A phenylalanine on a helix of S-adenosylmethionine decarboxylase proenzyme from Pseudomonadota lay at the centre of the target site, next to a β-strand. A helical minibinder of 75 residues was varied against this surface, with each mutation made on the best design so far, termed the baseline. All structures and binding effects described here were computed, and none was measured experimentally.

Target sequence: MMQGAYSPGTHVILDFWDAVGLADFSFIASAMRDAARACSATVLDIRLHQFGGEGGVTGVALLAESHISIHTWPEMGYAALDVFMCGACDAQKAIEPLTHAFKPARHNITILTRGDV

Starting binder sequence: GSNESPKELLEKYKAKAAGNPNLASQFQMLIENEKNMSTQQIIDYLDVLLDIFEGQPEALEIIREMKRELEEKLQ

Co-folded model of the target and the binder:
């Protein structure tokens, strides 16, 4: 089976301000898992690290031929996320579940085609 | 036993997962972060692991057993 997209991938870059759950290790993992599911991507592994016990979380969800990454600043209410999906998956489908989970008051979404010729 | 700390339970279940390096690695990550997690947050993360290890019945049994022990501690 294959979705007929030509480009090697799509990169969705999300900036969330005044977001919630930014110091909650398990919430962040669940949000990345749900976003991957929305994109029909299989989660192979999740790696998260929390700084100083009080601080933000950096992490990655490794997907079959894809990834989601996150870095959070709970003290600022800011999260930086990116979703890269190869052409068979639709990275843009991650936008709604991530926005719903983190509930930012303001966000910025940038969508990049990777490897376009 | 039922008197074990969350860290002691994580070590116990990491040992039970010795035949599954990916699951053992997940328990090791939890051990490194458990001081920042409530018992309920650890339980919630185990639900994520149930999705990751779907289709691996031996891994699922280990995860479910740990989840039950943690849930008993919340009583």
């Amino acid at each position: 089976m294959m979705q007929g997209a030509y480009s090697p991938g799509t990169h969705v870059i999300l900036d969330f301000w005044d977001a919630v759950g930014l110091a909650d290790f398990s919430f962040i993992a669940s949000a990345m898992r749900d976003a991957a599911r929305a994109c029909s991507a299989t989660v192979l592994d999740i790696r998260l690290h929390q700084f100083g016990g009080e601080g933000g979380v950096t992490g990655v969800a490794l997907l079959a031929e894809s990834h989601i990454s996150i870095h959070t600043w709970p003290e600022m209410g800011y999260a930086a996320l990116d979703v890269f999906m190869c052409g068979a998956c639709d990275a843009q489908k991650a936008i709604e579940p991530l926005t719903h989970a983190f509930k930012p008051a303001r966000h910025n979404i940038t969508i990049l085609t990777r490897g376009d010729v | 036993g039922s008197n074990e700390s969350p860290k002691e339970l994580l070590e116990k279940y990491k040992a039970k997962a010795a035949g599954n390096p990916n699951l053992a690695s997940q328990f090791q990550m939890l051990i490194e972060n458990e001081k920042n997690m409530s018992t309920q947050q650890i339980i919630d993360y185990l639900d994520v692991l149930l999705d990751i290890f779907e289709g691996q019945p031996e891994a699922l049994e280990i995860i479910r057993e740990m989840k039950r022990e943690l849930e008993e501690k919340l009583q």

In the starting model, binder Met29, Asn33, Met37 and Tyr45 surrounded that phenylalanine, target Phe25. The binder's second helix followed the strand, where its Ser25 and Gln26 formed hydrogen bonds. Its third helix lay along the target helix, with binder Gln41 hydrogen-bonded to target Asp24 and binder Asp51 forming salt bridges with target Arg33 and Arg37.

## Design 1: Tyr45→Trp

With Tyr45→Trp in its third helix, the binder was predicted to bind more weakly than the starting design. Tryptophan kept the tyrosine's contacts with target Phe25, Ser26 and Ala29 and also reached Leu48. However, binder Asn36 lost its packing against target Gln50, as did binder Val48 against target Arg33, suggesting that the larger ring disturbed the fit elsewhere.

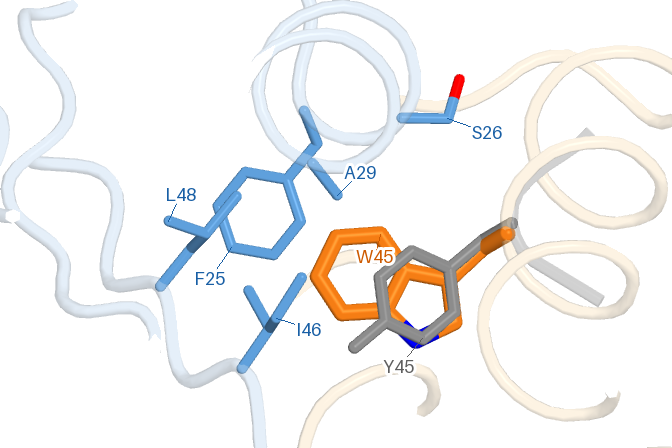
Tyr45→Trp beside target Phe25, Ser26, Ala29 and Leu48, with the old side chain gray, the new one orange and target residues blue. Each close-up shows one of several predicted models, with close polar atoms joined by dashes; some don't hold up in repeat predictions, and the text doesn't count them.

## Design 2: Gln26→Trp

Gln26→Trp, in the second helix, greatly underperformed in silico. Glutamine had hydrogen-bonded to target Asp45 and the backbone of target Ile46, whereas the variant could not be placed reliably on the target. A rigid indole probably could not reproduce the bonding of the slender amide.

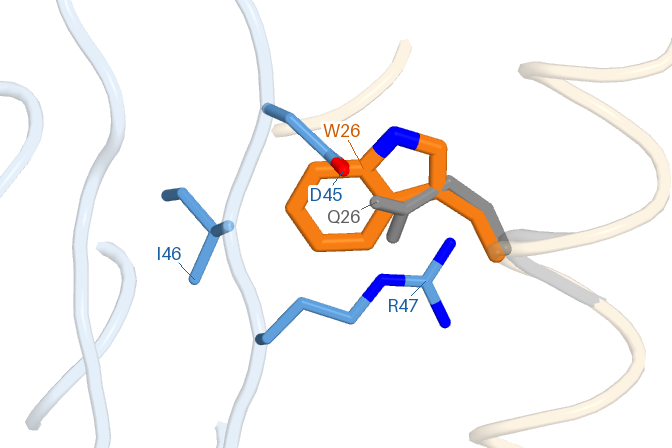
Gln26→Trp overlaid on the baseline pose, near target Asp45, Ile46 and Arg47.

## Design 3: Asp44→Ala

The modelled interface deteriorated sharply with Asp44→Ala in the third helix. The aspartate had only grazed target Ser26, yet no dependable binding mode emerged without it. That slight contact did not explain so large an effect.

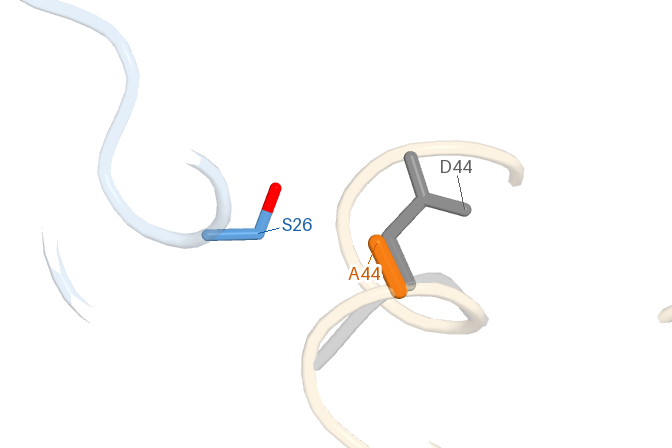
Asp44→Ala superimposed on the baseline pose, beside target Ser26.

## Design 4: Ser25→Met

The second-helix variant Ser25→Met was expected to be a much weaker binder. Serine had formed hydrogen bonds with target Arg47, including a backbone interaction, and the methionine variant had no well-defined pose. Its longer side chain, lacking a hydroxyl, may have prevented a close polar approach to the strand.

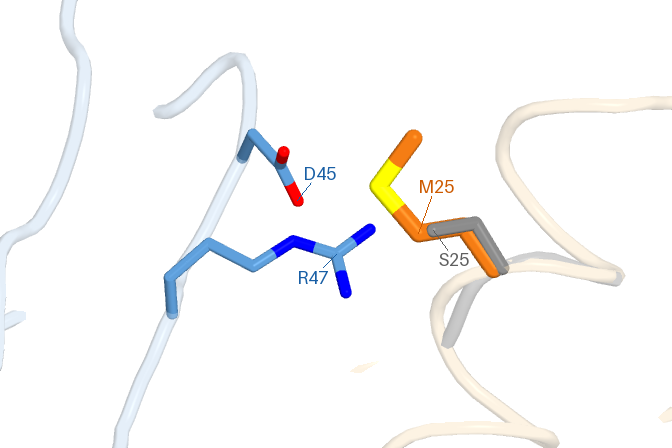
Ser25→Met laid onto the baseline pose, with target Asp45 and Arg47.

## Design 5: Gln26→Tyr

Gln26→Tyr underperformed the baseline in silico. Tyrosine preserved the hydrogen bonds to target Asp45 and the Ile46 backbone and packed along target residues 45 to 47. Binder Asn22 and Tyr45 also gained hydrogen bonds, but binder Asn36, Val48 and Ile52 lost packing against target Gln50, Arg33 and Val43, respectively. The local gains apparently came at the expense of the wider interface.

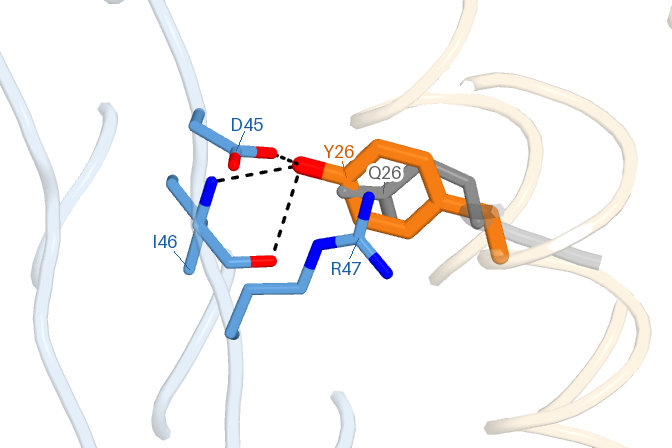
Gln26→Tyr alongside target Asp45, Ile46 and Arg47.

## Design 6: Asn22→Arg

The binder carrying Asn22→Arg, early in the second helix, was predicted to bind more tightly and became the baseline. Asparagine had made no persistent target contact, whereas arginine hydrogen-bonded to the backbone of target Leu44. The longer side chain plausibly extended the polar attachment along the strand, outweighing the loss of packing between binder Val48 and target Arg33.

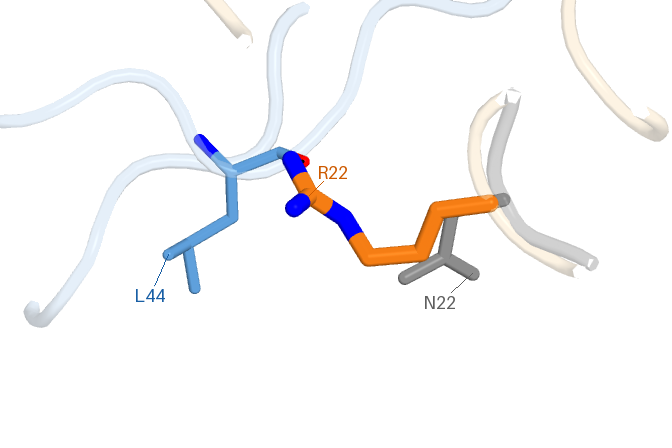
Asn22→Arg next to target Leu44.

## Design 7: Asp44→Phe

Added to the Arg22 baseline, Asp44→Phe gave a design expected to be a far weaker binder. An aromatic ring replaced a carboxylate that had scarcely reached target Ser26, and the complex could no longer be modelled with confidence. Because alanine had behaved similarly, loss of the aspartate seemed a likelier cause than size.

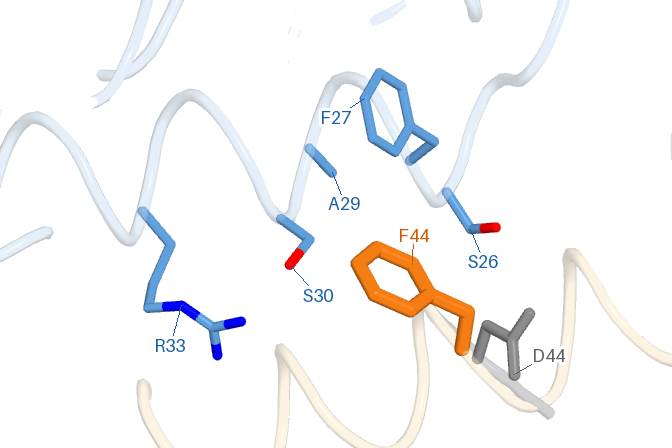
Asp44→Phe overlaid on the baseline pose, near target Ser26, Ala29, Ser30 and Arg33.

## Design 8: Asn33→His

Asn33→His, in the second helix, caused the modelled interface to deteriorate severely. In the baseline, asparagine rested against target Phe25 and hydrogen-bonded to the backbone of target Leu48 and Gln50. No reliable pose was obtained with histidine, whose ring presumably could not match the amide's donor and acceptor geometry.

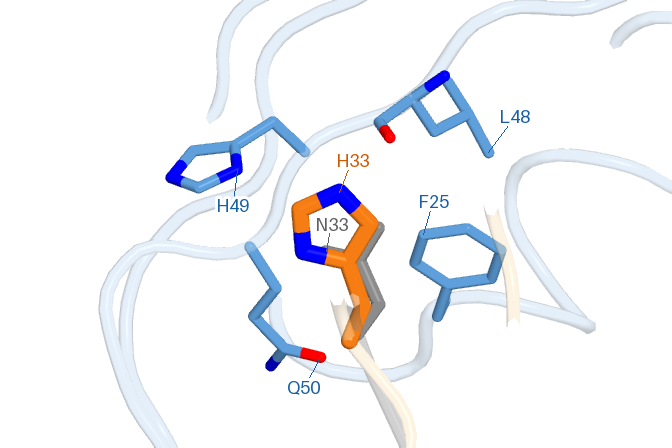
Asn33→His superimposed on the baseline pose, among target Phe25, Leu48, His49 and Gln50.

## Design 9: Gln26→Leu

The Gln26→Leu variant was predicted to bind far more weakly. Its position on the target was uncertain, and a leucine side chain could not supply the glutamine's hydrogen bonds to target Asp45 and Ile46. Tyrosine had retained those bonds at a smaller cost, which supported a need for polar recognition here.

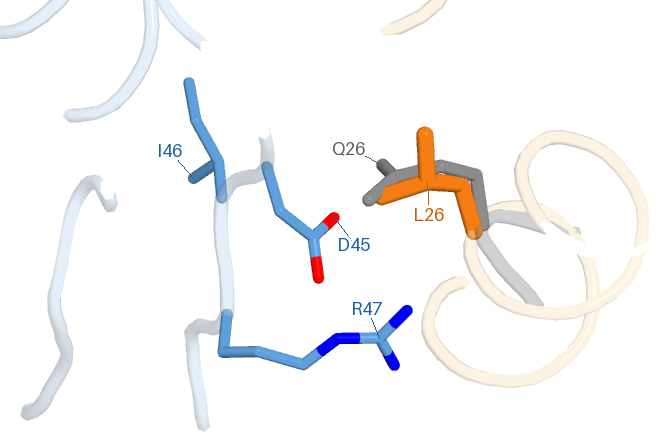
Gln26→Leu laid onto the baseline pose, facing target Asp45, Ile46 and Arg47.

## Design 10: Arg22→Gln

Predicted binding was essentially unchanged by Arg22→Gln, and arginine was retained. Glutamine also hydrogen-bonded to the backbone of target Leu44, implying that reach and a hydrogen-bond donor mattered more than charge. Elsewhere, binder Ile52 gained packing against target Asp45, while some contacts with target Arg47 and Gln50 disappeared.

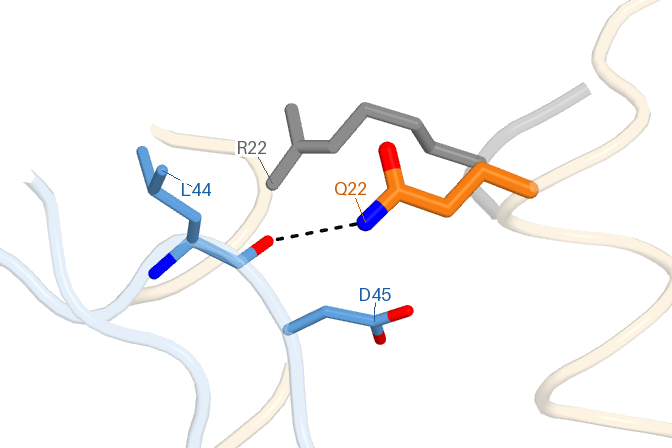
Arg22→Gln beside target Leu44 and Asp45.

## Design 11: Tyr45→Thr

The modelled interface improved with Tyr45→Thr, which joined Arg22 in the baseline. Tyrosine had packed against target Phe25, Ser26 and Ala29, whereas threonine only brushed Phe25 and Ser26. Binder Val48 regained contact with target Arg33, and binder Gln41 exchanged a backbone hydrogen bond with target Ser26 for packing. Taken with the tryptophan result, this suggested that less bulk let the third helix seat better.

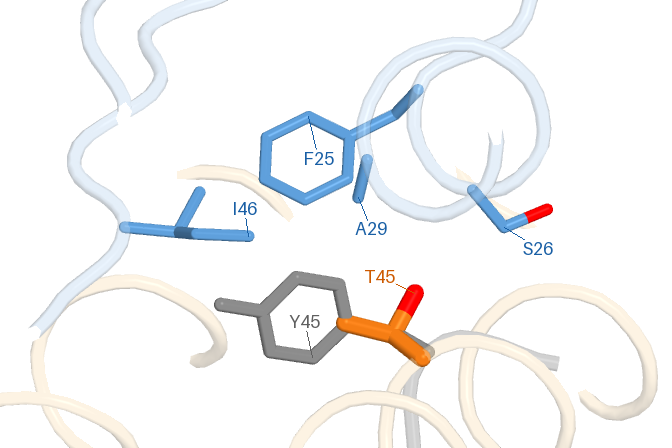
Tyr45→Thr with target Phe25, Ser26, Ala29 and Ile46.

## Design 12: Arg22→Tyr

Arg22→Tyr underperformed the new baseline by a wide margin in silico. Arginine had reached the backbone of target Leu44, but the tyrosine variant yielded no trustworthy complex. The stiff ring may have been unable to direct a donor as flexible arginine and glutamine had.

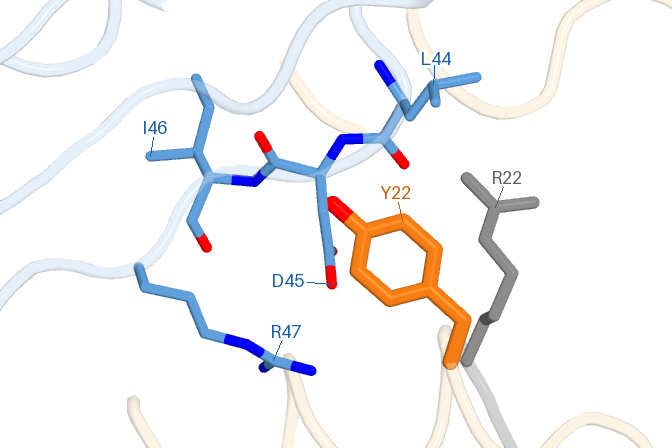
Arg22→Tyr overlaid on the baseline pose, along target Leu44 to Arg47.

## Design 13: Leu30→Arg

Much weaker binding was predicted for Leu30→Arg in the second helix. Leucine had packed against target Phe25, which arginine hardly contacted. Binder Gln41 and Thr45 gained contacts, but binder Asn33 lost its hydrogen bond to target Leu48, and packing against target Gly52 and Ser30 was also lost. A charged group was probably a poor substitute for hydrophobic cover on the phenyl ring.

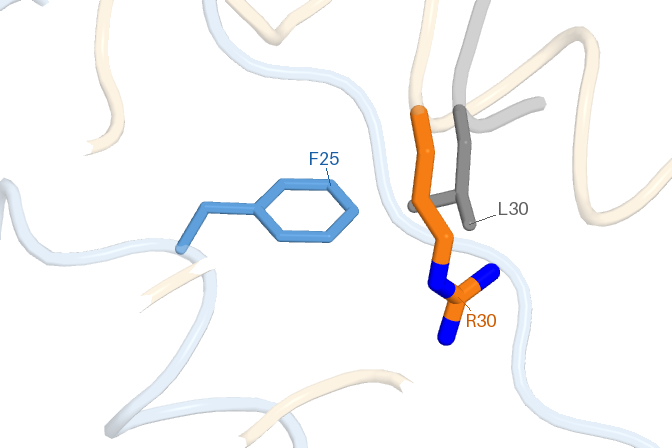
Leu30→Arg near target Phe25.

## Design 14: Leu60→Gln

Leu60→Gln, in the fourth helix, performed on a par with the baseline in silico and was not adopted. Neither side chain engaged the target consistently, as would be expected for a position outside the interface.

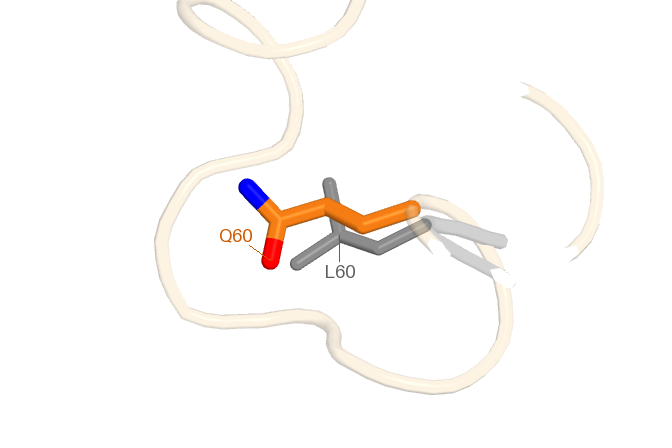
Leu60→Gln, with no target residue near enough to be shown.

## Design 15: Arg22→Asn

The reversion Arg22→Asn was expected to produce a considerably weaker binder. The hydrogen bond to the backbone of target Leu44 vanished, with no other change in contacts. Asparagine, a methylene shorter than the tolerated glutamine, apparently could not span the gap.

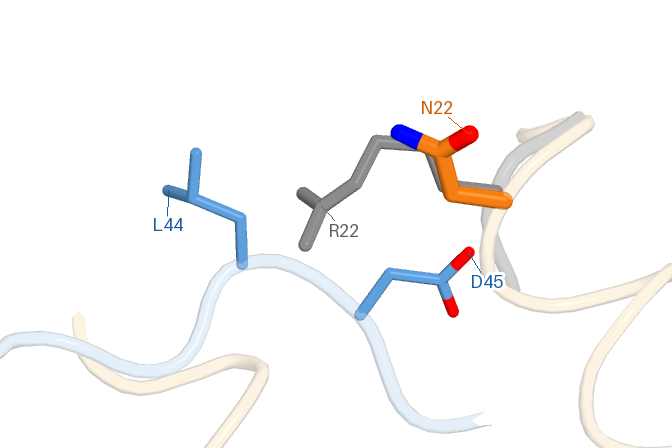
Arg22→Asn near target Leu44 and Asp45.

## Design 16: Leu30→Met

With Leu30→Met, the modelled interface deteriorated markedly. Methionine did not sustain the leucine's contact with target Phe25, and binder Asn36 lost its packing against target Gly52. Hydrophobicity alone therefore seemed insufficient, and the branched shape of leucine probably mattered too.

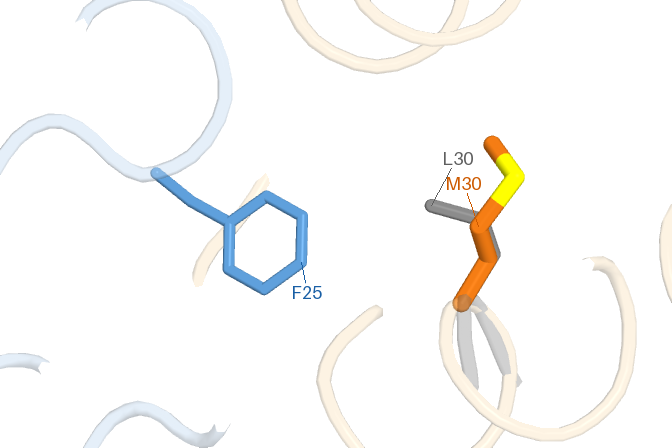
Leu30→Met beside target Phe25.

## Design 17: Asn33→Ser

The Asn33→Ser design was predicted to bind much more weakly, and its placement on the target was unresolved. Serine was probably too short to touch target Phe25 while bridging the backbone of target Leu48 and Gln50, as asparagine had. Neither a smaller nor a larger polar residue had thus been able to replace the amide.

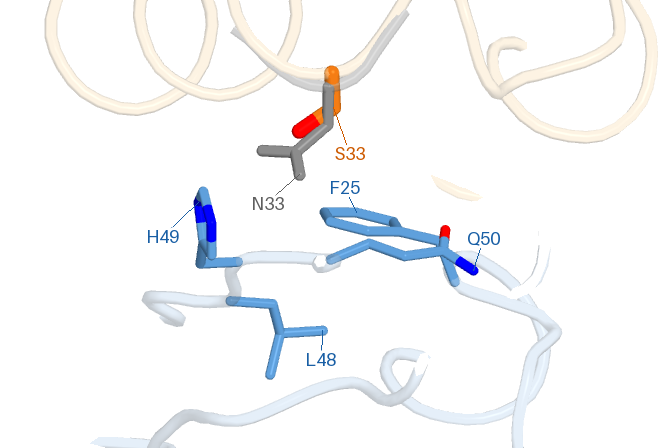
Asn33→Ser superimposed on the baseline pose, among target Phe25, Leu48, His49 and Gln50.

## Final design and interface preferences

Design 11, carrying Asn22→Arg and Tyr45→Thr, was the best overall. Its interface was modelled with confidence, and it far outperformed the starting design in silico.

Final binder sequence: GSNESPKELLEKYKAKAAGNPRLASQFQMLIENEKNMSTQQIIDTLDVLLDIFEGQPEALEIIREMKRELEEKLQ

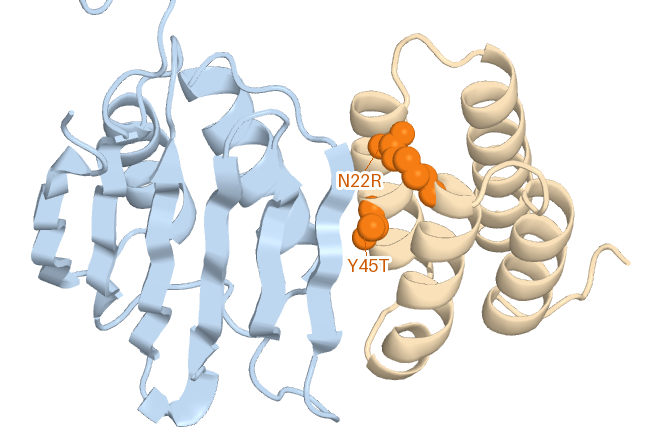
The final complex, with the target pale blue, the binder pale orange, and binder Arg22 and Thr45 as orange spheres.

Along the target strand, the predictions favored polar side chains of the appropriate length, several of them directed at the backbone. These were a long, flexible donor at binder position 22 (arginine or glutamine) for target Leu44, Ser25 for target Arg47, Gln26 for target Asp45 and Ile46, and Asn33 for target Leu48 and Gln50. Binder Asn36 continued this surface into the adjoining target loop.

Around target Phe25, the preferred model placed hydrophobic binder Met29, Leu30 and Met37, with a small residue rather than an aromatic one at position 45. Binder Val48 and Ile52 added nonpolar packing, Gln41 bonded to target Asp24, and acidic Asp51 paired with target Arg33 and Arg37, although these positions and the methionines were not varied.

The predictions disfavored aromatic replacements at binder positions 22, 26 and 33, short side chains at 22 and 33, nonpolar ones at 25 and 26, and both substitutions of Leu30. They also favored keeping binder Asp44, despite its marginal contact. Overall, they rewarded well-matched hydrogen bonds to the strand and a snug fit around target Phe25 over extra contacts gained through bulk.